# Reshaping a minibinder against an archaeal Holliday junction resolvase

A tyrosine projects from an arginine-rich helix of the TACK group Holliday junction resolvase, offering a binder both a broad aromatic ring and a hydroxyl group. The site around it is our target, and the starting design is a helical minibinder of 65 residues.

Target: MGQTPYRRGRGREYYALRILRSEGWMCCRSAASHSPVDIFAGKDGEVLLVQVKGEKGRMGRGELQRFLSWVEAFNARGEIWYFTRKGVRRVDVGGSRRSEGRGDPREGSAVRF

Starting design: SQEEKDEIMKTIQKIVDSIDVSDPEEQGDGPFLIELYEDLEEGRPVSEKSLKIFASIAKEFEAKQ

Structure prediction before any mutation:
Amino acid sequence: MGQTPYRRGRGREYYALRILRSEGWMCCRSAASHSPVDIFAGKDGEVLLVQVKGEKGRMGRGELQRFLSWVEAFNARGEIWYFTRKGVRRVDVGGSRRSEGRGDPREGSAVRF
Amino acid sequence: SQEEKDEIMKTIQKIVDSIDVSDPEEQGDGPFLIELYEDLEEGRPVSEKSLKIFASIAKEFEAKQ
């Protein structure tokens, strides 16, 4: 029974789940070791897919494209969360559907949609 | 030492579990502590500055108990 949710790099995912749940998402970790998605989340008919990265983590172009293919397949929003010494930086990287930002068009997270 | 690492990691878990993640002012410590935990678990070097920050966080945590 010894493993805590923090061991083997799972601490970031655990903390991200707590944040998402505090925001009202129903969410869980992906069990698949081949999946580019770390967390699946749902709220009010919206699907959010999350990949978490550490401070030293990088997002390669191929890795991003694989993640975005899952976002598209789920008709979801996609975010990359970077855990840093100063906090969690949440980066919106795409979405097949995003309620319109009614302000400046530049203010949209993903220019694609 | 390994015993010191284990004690720090155990303390990190206690502190992180106590954080109210809905409170923006408290969230900042969580990511820092998690990254420190990962460095310790992976055997990566940890700066003296990071250890001083941890000690300050731990002292505040103990004062609230």

That tyrosine is target Y15, surrounded in the starting complex by binder V16, V21, Q27, P31 and I34. All structures here are computed, and each mutation's effect is inferred from a model's assessment of the interface rather than measured. Every candidate is made from and compared with the parent, the best design so far.

## 1. E41D

E41D, in the binder's second helix, is predicted to be neutral. Glutamate rests against target R7 and hydrogen-bonds to the backbone of R8. The shorter aspartate keeps that bond and forms a salt bridge with R7, but exposed charge pairs often add little. The parent stays.

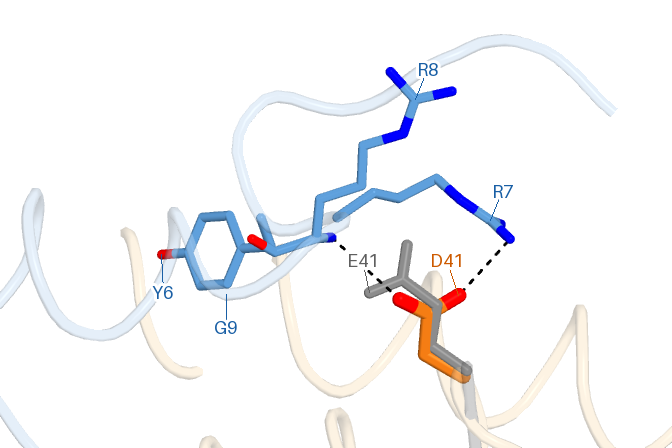
E41D beside target R7 and R8, with the old side chain gray, the new one orange and target residues blue. The close-ups each come from a single predicted structure, whose polar contacts are dashed; a bond that most other predictions lack is treated as absent in the text.

## 2. P31L

P31L is predicted to impair binding severely. The proline, in the second helix, nestles among target Y15, F83, G87 and V88. With leucine, the binder cannot be placed reliably, which suggests that hydrophobicity cannot substitute for proline's compact ring.

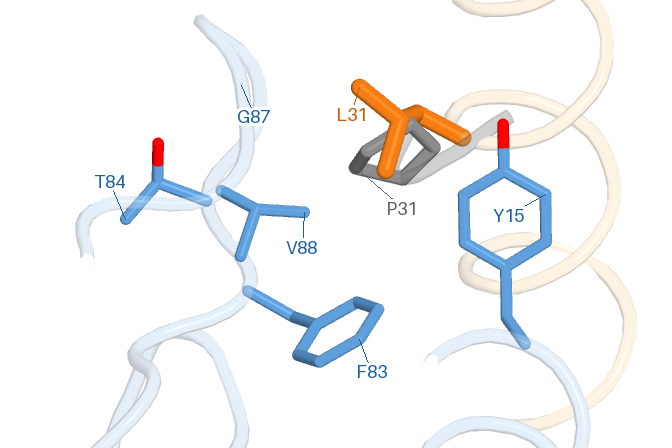
P31L with target Y15, F83, G87 and V88.

## 3. D17F

Predicted affinity decreases with D17F, in the first helix. Aspartate lies against target Y6 and hydrogen-bonds to it, whereas phenylalanine meets P5 instead. The new nonpolar contact apparently does not repay the loss of Y6.

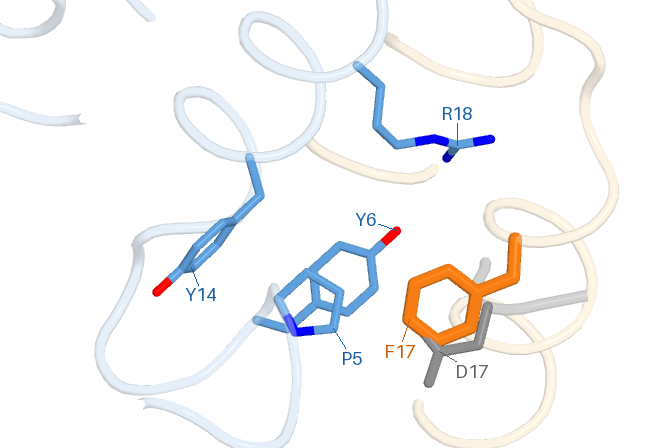
D17F near target P5 and Y6.

## 4. Q27R

Q27R, early in the second helix, is predicted to improve binding. The backbone hydrogen bond to target Y15 persists, and arginine also lies along Y15 and I19. Its long aliphatic stem probably helps by covering these side chains. This candidate becomes the parent.

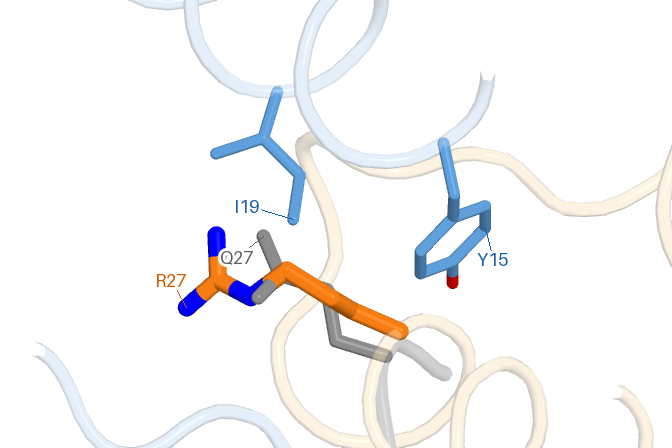
Q27R alongside target Y15 and I19.

## 5. Q13E

With Q13E, predicted affinity increases. Glutamine at this first-helix position touches only target Y6, while glutamate also reaches T4 and hydrogen-bonds to it, plausibly securing the target's N-terminal loop. Elsewhere, binder S50 gains a hydrogen bond to target R85. The parent now carries Q13E+Q27R.

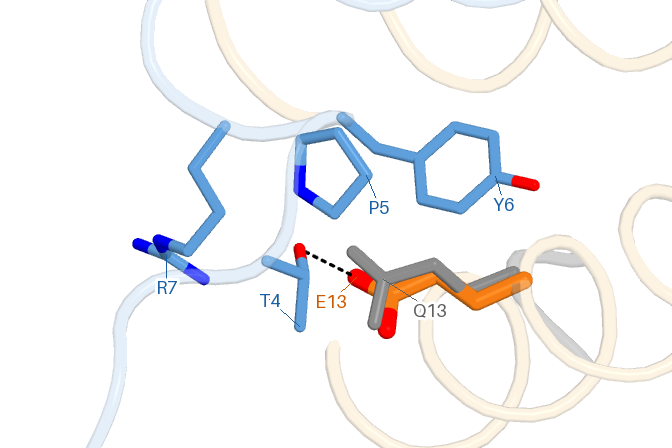
Q13E with target T4 and Y6.

## 6. E13D

E13D is predicted to weaken binding. Aspartate keeps the charge but loses target T4 and Y6, only grazing R7, and binder V16 and D17 also let go of Y6. Reach therefore seems to matter here, and E13 stays.

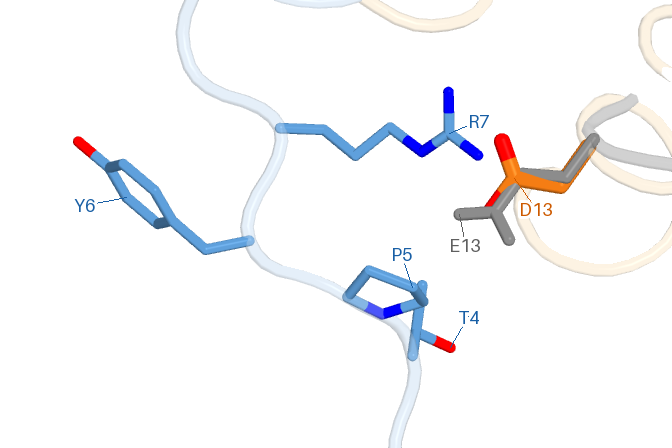
E13D beside target T4, Y6 and R7.

## 7. V21N

The loop mutation V21N is predicted to be strongly deleterious. Valine fits against target Y15, R18 and I19. Asparagine adds hydrogen bonds to Y15, R18 and, through its backbone, S22, but gives up the close fit against Y15, while binder R27 loses target I19. The added bonds probably cannot make up for placing a polar amide on a largely nonpolar patch.

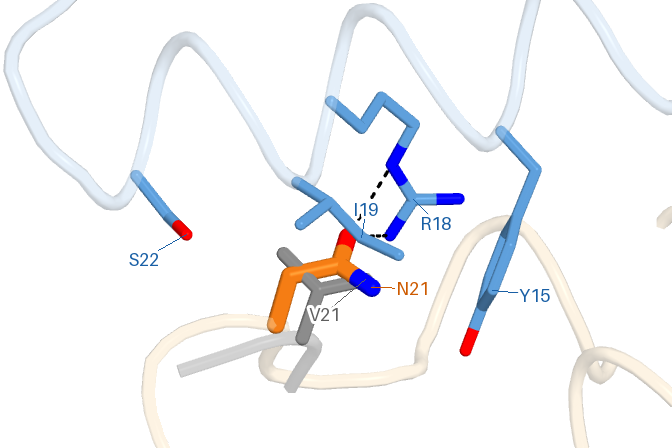
V21N among target Y15, R18, I19 and S22.

## 8. E35L

E35L, in the second helix, leaves predicted affinity essentially unchanged. Glutamate's salt bridge to target R12 and hydrogen bond to the E55 backbone give way to leucine contacts with E55, F83, T84 and R85. Binder E38 takes over the pairing with R12, which may even out the trade. The parent keeps E35.

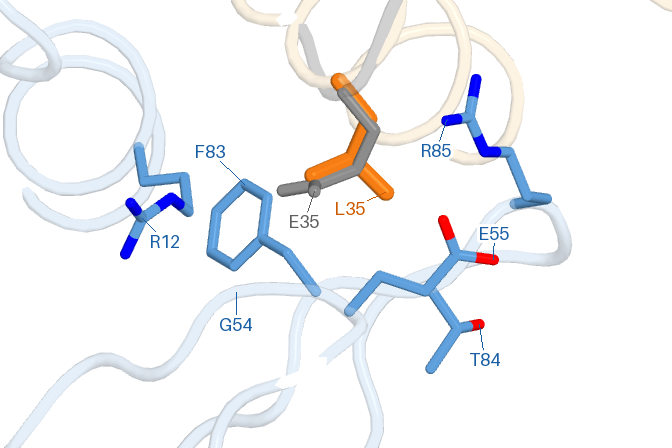
E35L with target R12, E55, F83, T84 and R85.

## 9. E13L

The E13L candidate is predicted to bind much worse. Leucine cannot make glutamate's hydrogen bond to target T4 and only brushes Y6 and R7. Binder D17 and E41 also lose their hydrogen bonds to this loop, suggesting that E13 supports a wider network.

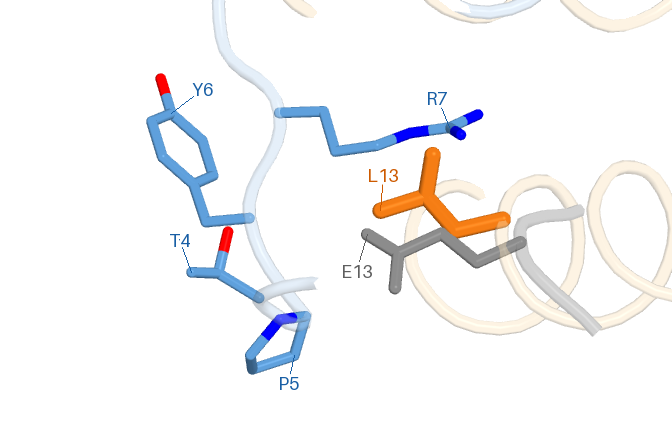
E13L near target T4, Y6 and R7.

## 10. V16N

V16N, in the first helix, is predicted to impair binding. Like valine, asparagine touches target Y6 and Y15 and makes a backbone hydrogen bond to R18. The contacts alone do not explain the result, though an amide may be less suited to lying between aromatic rings.

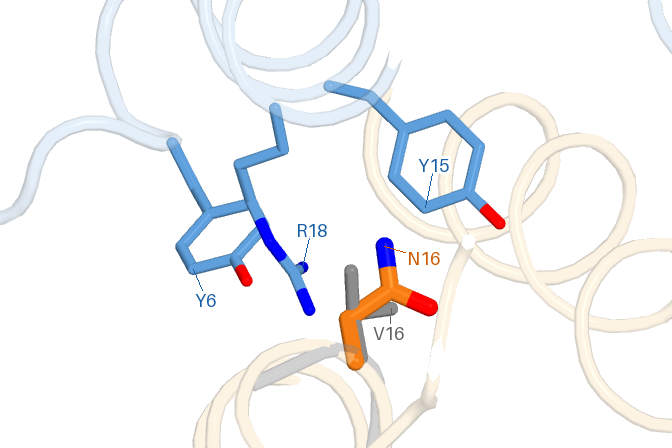
V16N with target Y6, Y15 and R18.

## 11. P31K

Predicted affinity decreases sharply with P31K. No dependable arrangement of the complex emerges, so lysine's contacts are unknown. A long, charged side chain is probably a poor match for the niche that proline fills between target Y15 and F83.

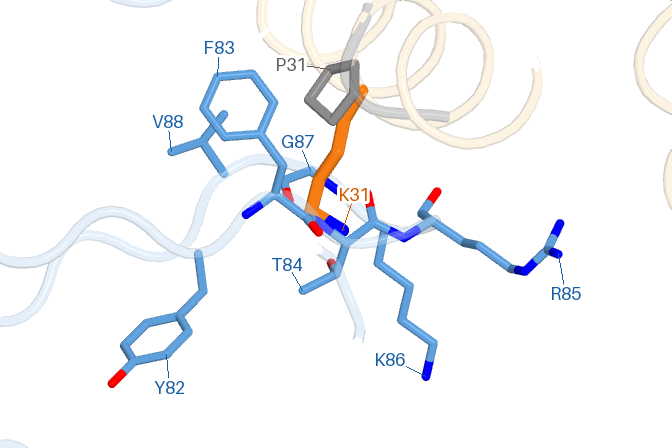
P31K laid onto the parent's pose, near target F83, G87 and V88.

## 12. D39N

D39N, in the second helix, is predicted to be deleterious. The parent's aspartate only skims target R85, and asparagine finds no lasting partner. Binder R27 and P31 also lose contacts with target Y15. The negative charge may matter through longer-range attraction to this basic surface.

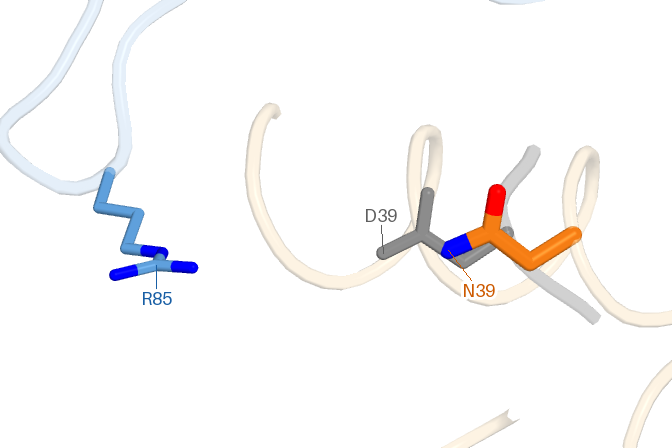
D39N and target R85.

## 13. I19V

I19V, a small trim in the binder's loop, is predicted to weaken binding. Its backbone hydrogen bond to target R18 is unchanged, but binder R27 loses its bond to target Y15 and its contact with target I19. The binder's isoleucine may act indirectly, by holding the loop in shape.

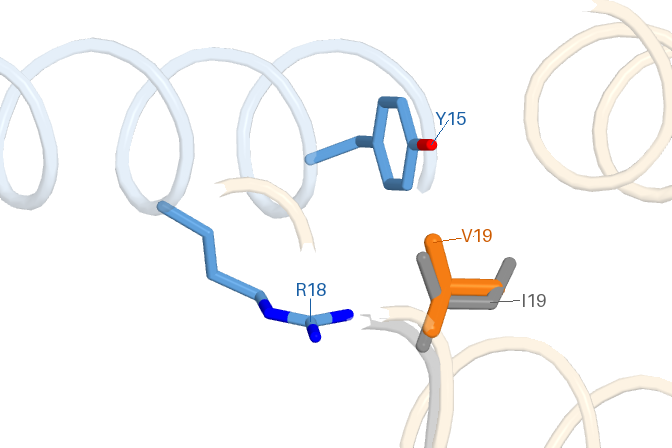
Binder I19V beside target Y15 and R18.

## 14. D39H

The D39H candidate is predicted to bind worse. Aspartate's glancing contact with target R85 disappears, and histidine makes no consistent contact of its own. So small a change explains little, but both replacements at this position remove a negative charge, which fits an electrostatic role.

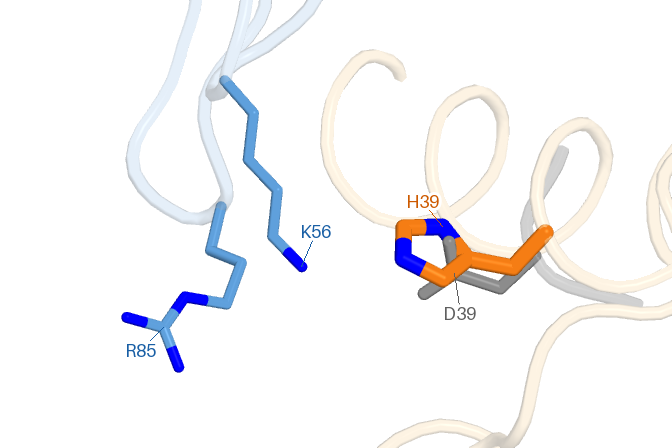
D39H near target K56 and R85.

## 15. Y37M

Y37M, in the second helix, lowers predicted affinity. Methionine touches target Y6 as tyrosine does, yet binder E13 shifts from Y6 to R7, and binder D17 loses Y6 as well. The aromatic ring may help position Y6 for those partners.

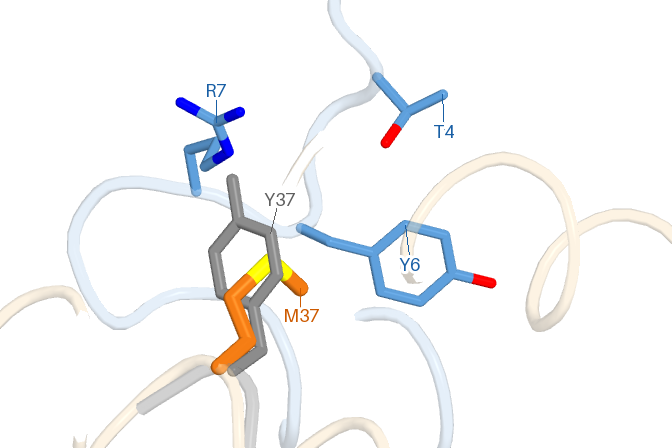
Y37M with target T4, Y6 and R7.

## 16. P31D

P31D is predicted to weaken binding greatly. Aspartate retains proline's contacts with target Y15, G87 and V88 and adds hydrogen bonds to Y15 and the V88 backbone, but it loses F83. Burying a charge is probably costly, though the similar outcomes with leucine and lysine point to proline's shape and rigidity as the common factor.

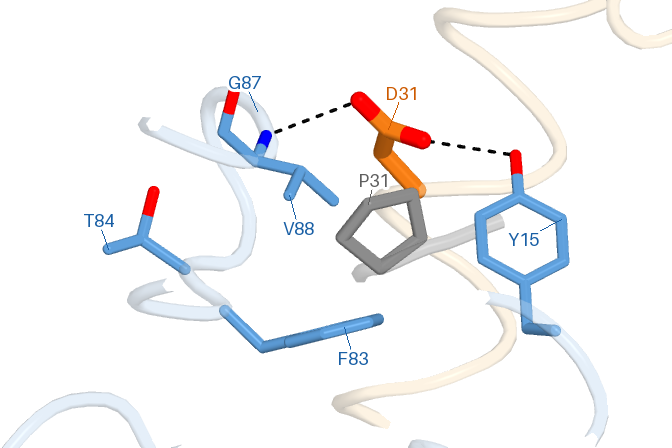
P31D among target Y15, F83, G87 and V88.

## The resulting design

The best design overall is Q13E+Q27R. Its interface is modelled with confidence, and it is predicted to bind far better than the starting design.

Final design: SQEEKDEIMKTIEKIVDSIDVSDPEERGDGPFLIELYEDLEEGRPVSEKSLKIFASIAKEFEAKQ

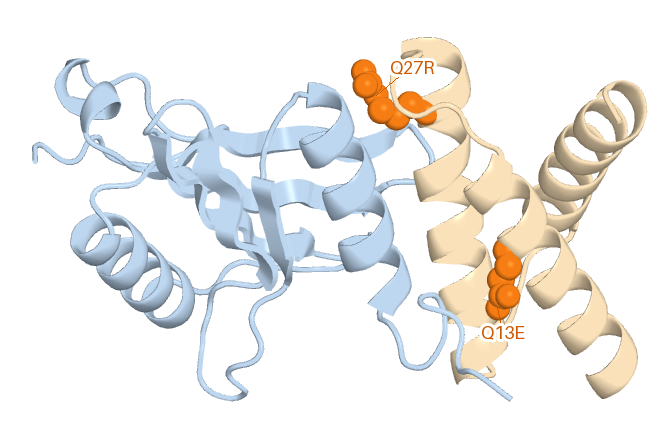
The final complex, with the target pale blue, the binder pale orange and the Q13E+Q27R side chains as orange spheres.

## What this target wants from a binder

Around target Y15, the predictions favor close nonpolar contact: proline at binder position 31, valines at 16 and 21, and a long arginine at 27 reaching target I19. Binder I34 also sits in this core but is untested, while isoleucine at binder position 19 seems to give indirect support.

Along the target's N-terminal loop, they favor glutamate at binder position 13, long enough to hydrogen-bond to T4, with aspartate at 17 and tyrosine at 37 engaging Y6. Aspartate is also preferred at 39, despite little direct contact. Positions 35 and 41 are more forgiving, accepting leucine and aspartate respectively.

Above all, the predictions argue against replacing binder P31, making position 21 polar or making 13 nonpolar. They also disfavor shortening 13 or 19, putting an amide at 16 and removing the acids at 17 or 39. Extra hydrogen bonds appear to be a poor trade when they cost a snug nonpolar fit.